The target, a Triticeae transposase Tnp1/En/Spm-like domain-containing protein: MRKSRENMDGNLTRVHKQSTQDKSVVHVSSKQKRSPSMEVGTKVILKSSVYPNKRHVAHASILGCNSKKMVGGVELGRQFIEVQVDQPIEECELLVRERENCRTIGDTFTSGLTIAWPSSCVD

The starting design, a 68-residue minibinder: NYSYEWLSEEDKIIISRAREQQKILSEMQVEVENNKSLSKETKRRIQKRIALMSYDLAEIEDEIIDAN

Folding the sequences together gives this model.
């Protein structure tokens, strides 16, 4: 009897690398693995942090990736970027890291507060 | 990530175990998604907790890489 799932879960192990804007010569997978620019003001699309990490949940702007900055009372860390939600797509999507009285994408959009979002979950 | 040949064997073991745990957590995400008795809200809360654990494991690897 076999219980294992031979999933192609490489996304988790590969997406935690710090993205650089332009590494187009690094590999040739069928899906170009270009990371979004990390410049302040860069427009990105947030993807759900919930399996399978495909749903678009917000349009957002990058505010920074300083791993030592406190966002919502928590050090950002290398796995997260700070973003501001410009327009919700899935208002009820739970935040990965809550702050103040914000639990969802819709809450943070209404409040105007910035949030930490996993860098592996942006387009 | 291509090349950790310069890390000690002890460091490589920690990274390997962190990655193994992340794979287990990824499988658990699927099991939660497919659970028929849990409400959608409960699934999302559990899946959020699982995701947070996975990000913490990835941070362990980055800490080790930065230390070297």
């Amino acid at each position: 009897m076999r219980k294992s799932r031979e999933n192609m879960d490489g996304n988790l192990t590969r997406v935690h690398k710090q993205s650089t804007q332009d590494k187009s010569v690094v590999h040739v997978s069928s899906k170009q693995k270009r990371s979004p620019s990390m410049e302040v003001g860069t427009k990105v699309i947030l993807k759900s942090s919930v399996y399978p990490n495909k749903r678009h949940v917000a349009h957002a702007s990058i505010l920074g990736c300083n791993s030592k900055k406190m966002v919502g009372g928590v050090e950002l860390g290398r796995q997260f970027i700070e973003v501001q939600v410009d327009q919700p797509i899935e208002e009820c999507e739970l935040l990965v890291r809550e702050r103040e009285n914000c639990r969802t994408i819709g809450d943070t959009f209404t409040s105007g507060l910035t949030i930490a979002w996993p860098s592996s979950c942006v387009d | 990530n291509y090349s950790y040949e310069w890390l000690s064997e002890e460091d490589k073991i920690i990274i390997s175990r962190a990655r193994e745990q992340q794979k287990i957590l990824s499988e658990m995400q699927v099991e939660v998604e497919n659970n028929k008795s849990l409400s959608k809200e409960t699934k999302r809360r559990i899946q959020k907790r699982i995701a947070l654990m996975s990000y913490d494991l990835a941070e362990i690897e980055d800490e080790i890489i930065d230390a070297n």

The site is mostly loops. Binder helix 1 meets target Tyr51, while helix 2 runs from target Val50, across Leu94, Val96, Phe80 and Pro118, to Arg78 and Gln79. All structures and binding effects here are computed from modelled interfaces, not measured. Every swap is in the binder, and the starting design is the first running best.

## Mutant 1: Leu52→Phe

Leu52, in helix 2, rests against target Val96. Is Leu52→Phe expected to increase affinity?

Result: No; a large decrease is expected. The mutant has no reliable bound arrangement, perhaps because the ring is too bulky for the space beside Val96.

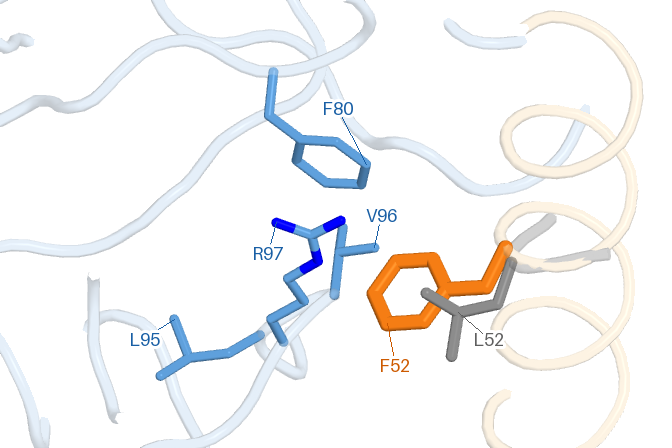
Leu52→Phe, with the old side chain gray, the new one orange, and target Phe80, Leu95, Val96 and Arg97 blue. Here and below, any dashes link polar atoms that lie close in one sampled model; the text counts only contacts that most of the models share.

## Mutant 2: Glu27→Lys and Leu52→Phe

Glu27, in helix 1, has no steady target contact. Would you expect Glu27→Lys, paired with the same Leu52→Phe beside target Val96, to destabilise the complex?

Result: Yes, the complex is likely much destabilised. Its geometry is again uncertain, and the phenylalanine alone could account for the loss.

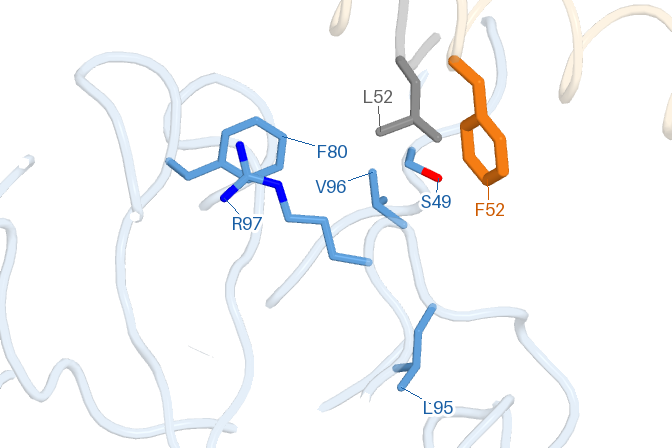
Leu52→Phe with target Ser49, Phe80 and Leu95 to Arg97.

## Mutant 3: Glu59→Arg

Glu59, in helix 2, lies against target Arg78 and hydrogen-bonds to its backbone. Is binding enhanced by Glu59→Arg?

Result: No, predicted binding is diminished. No dependable complex emerges; a positive charge beside Arg78 plausibly turns attraction into repulsion.

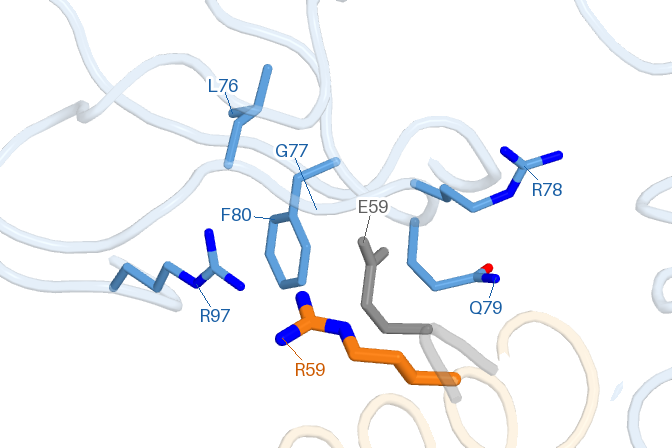
Glu59→Arg with target Leu76 to Phe80 and Arg97.

## Mutant 4: Asp62→Pro

Asp62, late in helix 2, touches target Arg78 and hydrogen-bonds to target Gln79. Does Asp62→Pro enhance affinity over the running best?

Result: Yes, predicted affinity is enhanced, and the swap is carried forward. Pro62 still touches Arg78 but loses the hydrogen bond, while the backbone of binder Ala58 gains one to Gln79. Proline has no amide hydrogen, so it may free the Ala58 carbonyl, a turn earlier, to bond with the target.

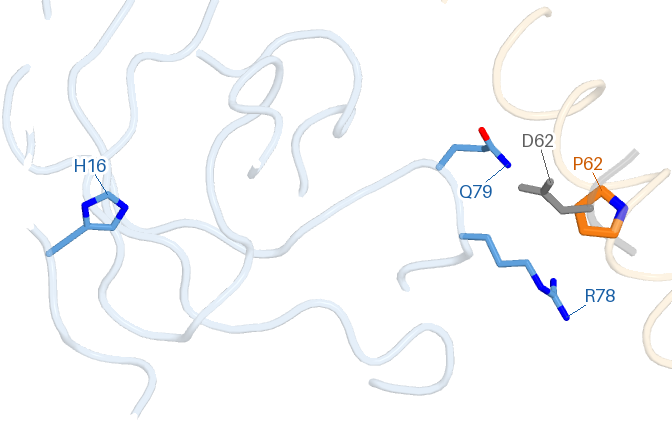
Asp62→Pro with target His16, Arg78 and Gln79.

## Mutant 5: Tyr55→Leu

Tyr55, midway along helix 2, nestles among target Gln79, Phe80, Val96 and Pro118. If the running best acquires Tyr55→Leu, which way would binding move?

Result: Sharply downward, most likely. The binder cannot be placed with confidence. Leucine probably cannot replace a broad, flat ring against Phe80 and Pro118.

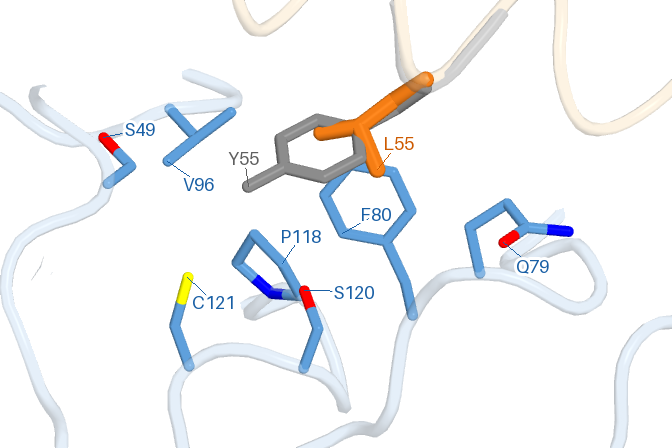
Tyr55→Leu with target residues including Gln79, Phe80, Val96 and Pro118.

## Mutant 6: Ala58→Tyr and Glu59→Ser

In helix 2, Ala58 sits against target Gln79. Glu59 now touches target Gly77, forms a salt bridge with Arg78, and hydrogen-bonds to Gln79 and the Arg78 backbone. Are Ala58→Tyr and Glu59→Ser expected to increase affinity?

Result: No; a large decrease is expected, with no clear docking position. Tyrosine may crowd Gln79, and serine lacks glutamate's reach and charge, but their effects cannot be separated.

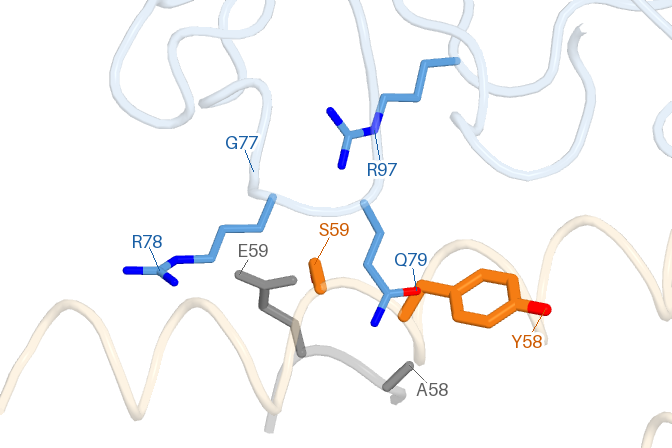
Ala58→Tyr and Glu59→Ser with target Gly77, Arg78, Gln79 and Arg97.

## Mutant 7: Ala58→Leu

Ala58 meets target Gln79 through both packing and a backbone hydrogen bond. Would you expect Ala58→Leu to destabilise the complex?

Result: Yes, the complex is likely destabilised. The new contacts are uncertain, but since leucine suits helices well, its size is the likelier problem.

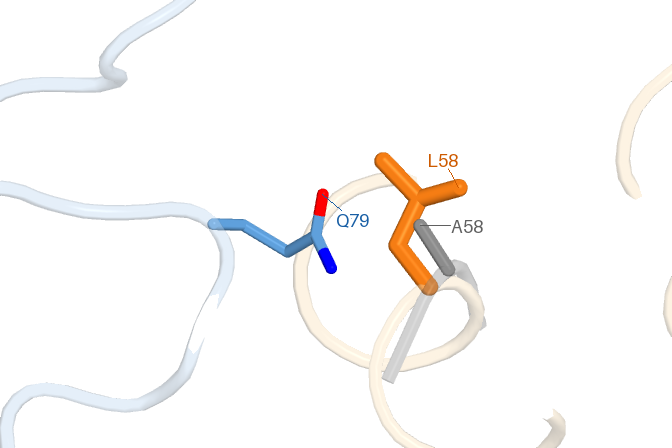
Ala58→Leu with target Gln79.

## Mutant 8: Arg45→Trp and Lys48→Tyr

Early in helix 2, Arg45 grazes target Leu94. Lys48 stretches along target Leu94, Leu95 and Val96, hydrogen-bonding to the Leu95 backbone and forming a salt bridge with Glu98. Is binding enhanced by Arg45→Trp with Lys48→Tyr?

Result: No, predicted binding is greatly diminished, and the modelled placement is unreliable. Losing lysine's flexible stem and charged tip is a plausible cause, though tryptophan may contribute.

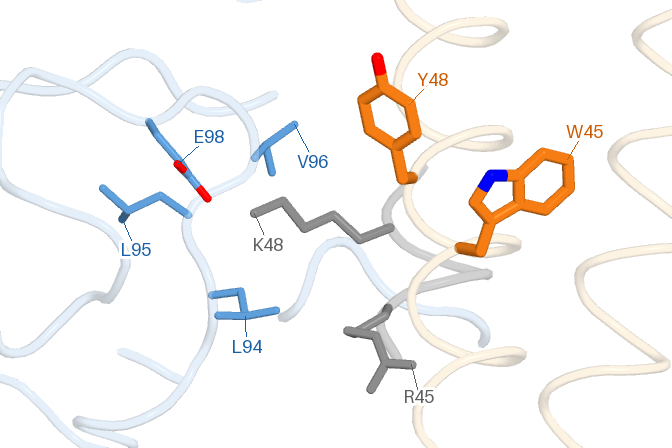
Arg45→Trp and Lys48→Tyr with target Leu94, Leu95, Val96 and Glu98.

## Mutant 9: Gln47→Glu and Asp66→Glu

On helix 2, Gln47 touches target Val50, and Asp66 forms a salt bridge with target Arg78. Do Gln47→Glu and Asp66→Glu enhance affinity over the running best?

Result: No, computed affinity is much diminished. No trustworthy contacts are available to explain it. A charge beside hydrophobic Val50 could be costly, as could a longer acid at 66.

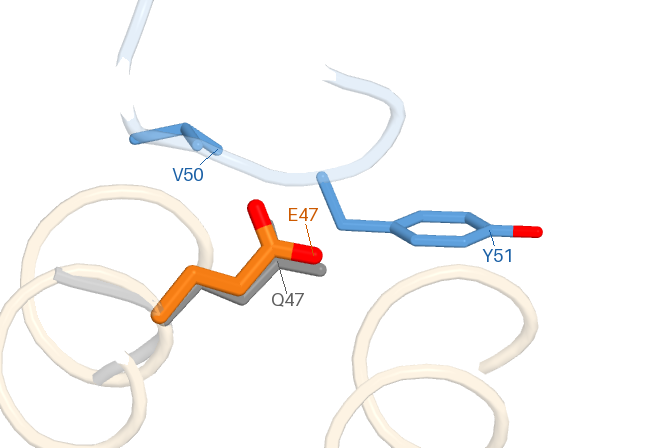
Gln47→Glu with target Val50 and Tyr51.

## Mutant 10: Pro62→Glu

Pro62 leans on target Arg78. If the running best acquires Pro62→Glu, which way would binding move?

Result: Probably nowhere, so proline stays. Glu62 also touches Arg78, but the binder shifts: Gln29 leaves target Tyr51, Glu59 leaves target Gly77, and Ala58 loses its hydrogen bond. Glutamate's charge and helix preference may compensate, so that bond seems dispensable here.

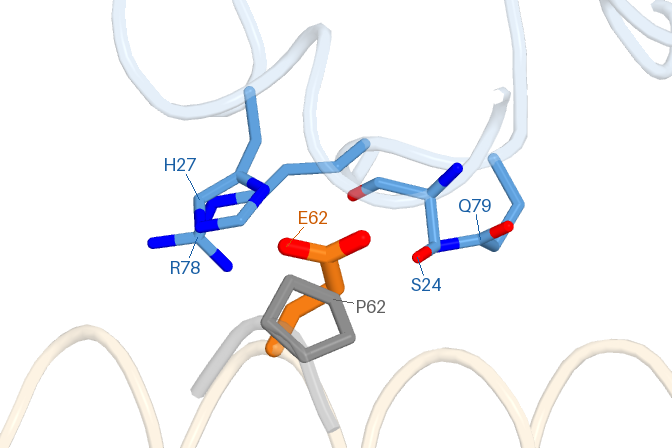
Pro62→Glu with target Ser24, His27, Arg78 and Gln79.

## Mutant 11: Glu33→Tyr

Glu33, in helix 1, touches target Tyr51. Is Glu33→Tyr expected to increase affinity?

Result: Yes, a large increase is expected, and this becomes the running best. The binder resettles, with Tyr33 against both Tyr51 and target Pro52. An aromatic face probably suits those rings better than a carboxylate does.

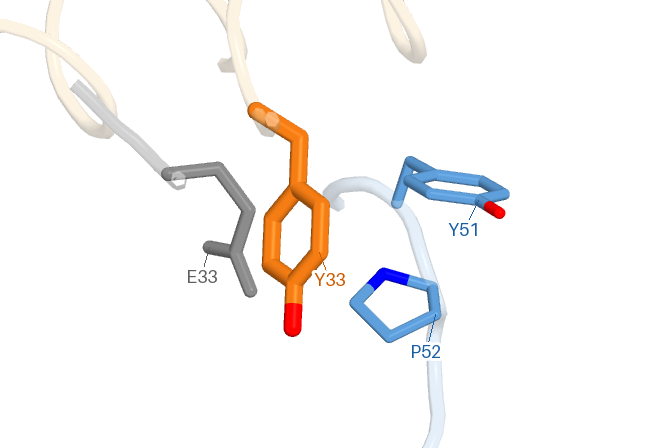
Glu33→Tyr with target Tyr51 and Pro52.

## Mutant 12: Val30→Phe and Glu59→Gln

Val30, in helix 1, also contacts target Tyr51, while Glu59 engages target Gly77 to Gln79. Would you expect Val30→Phe with Glu59→Gln to destabilise the complex?

Result: Yes, it is likely strongly destabilised, with no convincing bound structure. Phenylalanine may crowd Tyr51, and neutral glutamine cannot form the Arg78 salt bridge; either or both could be responsible.

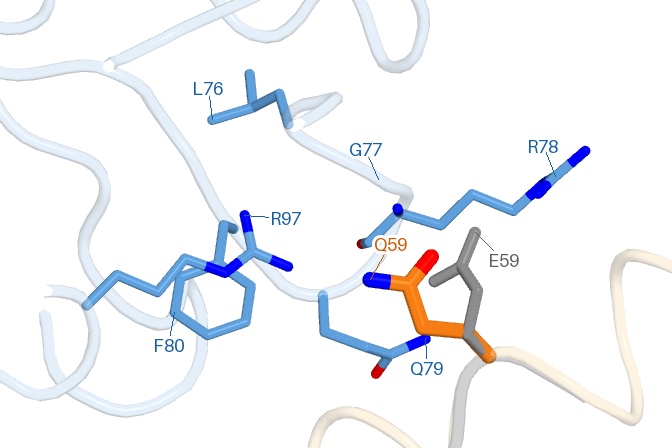
Glu59→Gln with target Leu76 to Phe80 and Arg97.

## Mutant 13: Leu52→Ile

Leu52 still lies against target Val96. Is binding enhanced by Leu52→Ile?

Result: No, predicted binding is essentially unaltered, and leucine stays. Ile52 keeps the Val96 contact, presumably because its size is similar. As the binder shifts, Tyr55 leaves target Gln79, and Glu59 loses its Arg78 salt bridge, packs against Gln79 and moves its Gln79 hydrogen bond to the backbone.

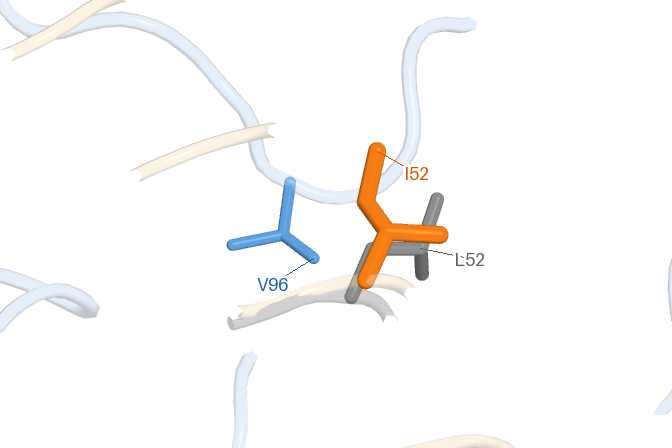
Leu52→Ile with target Val96.

## Mutant 14: Tyr55→Phe and Glu63→Asp

Tyr55 contacts target Gln79, Phe80, Val96 and Pro118; Glu63, late in helix 2, only brushes target Arg78. Do Tyr55→Phe and Glu63→Asp enhance affinity over the running best?

Result: Yes, modelled affinity is enhanced, and both are kept. The binder repositions, Phe55 retains all those partners except Val96, and Asp63 forms a salt bridge with Arg78. The hydroxyl appears unnecessary and the bridge may help, but neither swap can be credited alone.

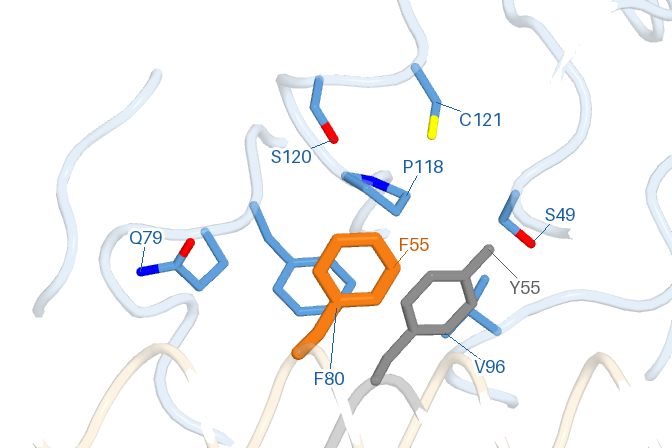
Tyr55→Phe with target residues including Gln79, Phe80, Val96 and Pro118.

## Mutant 15: Ala58→Ile

Ala58 remains packed against target Gln79 and hydrogen-bonded to it. If the running best acquires Ala58→Ile, which way would binding move?

Result: Far downward, most likely. Ile58 touches Gln79 and target Phe80 but loses the hydrogen bond. Farther off, binder Arg45 leaves target Leu94, and Lys48 trades packing against target Leu95 and Val96 for contacts with Ser49, Val50 and the Leu94 backbone. The extra bulk seems to lever the helix out of place.

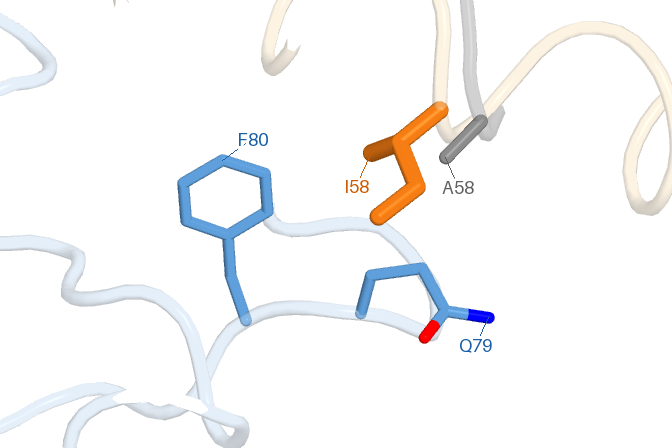
Ala58→Ile with target Gln79 and Phe80.

## Mutant 16: Glu5→Met and Arg19→Pro

Neither Glu5, in a loop, nor Arg19, in helix 1, consistently touches the target. Are Glu5→Met and Arg19→Pro expected to increase affinity?

Result: No; a large decrease is expected. The new residues also lack steady contacts, yet the binder moves. Despite new hydrogen bonds to target Tyr51 and Arg78, it loses Lys48's packing against target Leu95, Pro62's against Arg78, and Glu59's bond to Gln79. Proline may distort helix 1, though it is not tested alone.

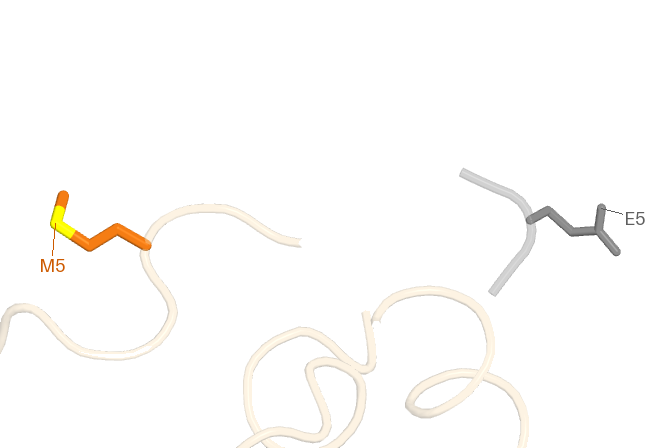
Glu5→Met, with no target residue near enough to draw.

## What the target wants

The overall best carries Glu33→Tyr, Tyr55→Phe, Asp62→Pro and Glu63→Asp, and is predicted to bind far better than the start, through a confidently modelled interface.

Its sequence: NYSYEWLSEEDKIIISRAREQQKILSEMQVEVYNNKSLSKETKRRIQKRIALMSFDLAEIEPDIIDAN

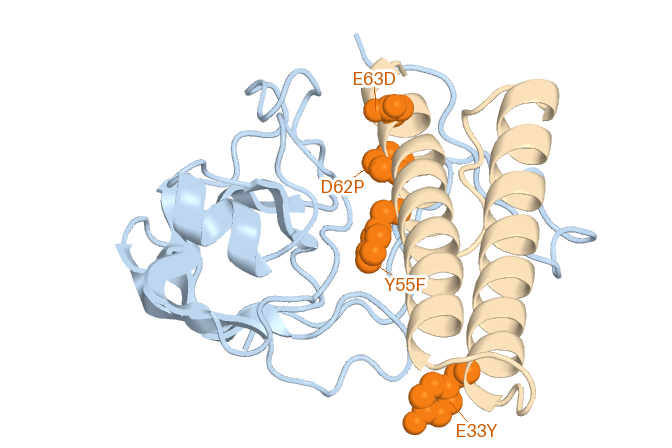
The final complex, with the target pale blue, the binder pale orange, and side chains changed from the start as orange spheres.

The predictions favor aromatic rings at binder position 33, against target Tyr51 and Pro52, and at 55, against target Phe80 and Pro118. They favor leucine or isoleucine at 52 and a small alanine at 58. Around target Arg78, the preferred design has acids at 59, 63 and 66, with proline or glutamate serving comparably at 62. Binder Val30, Gln47 and Lys48 look worth keeping, though the evidence comes only from paired swaps.

The predictions disfavor phenylalanine at 52, leucine at 55, bulk at 58, a positive charge at 59 and, more tentatively, proline within helix 1, even away from the interface.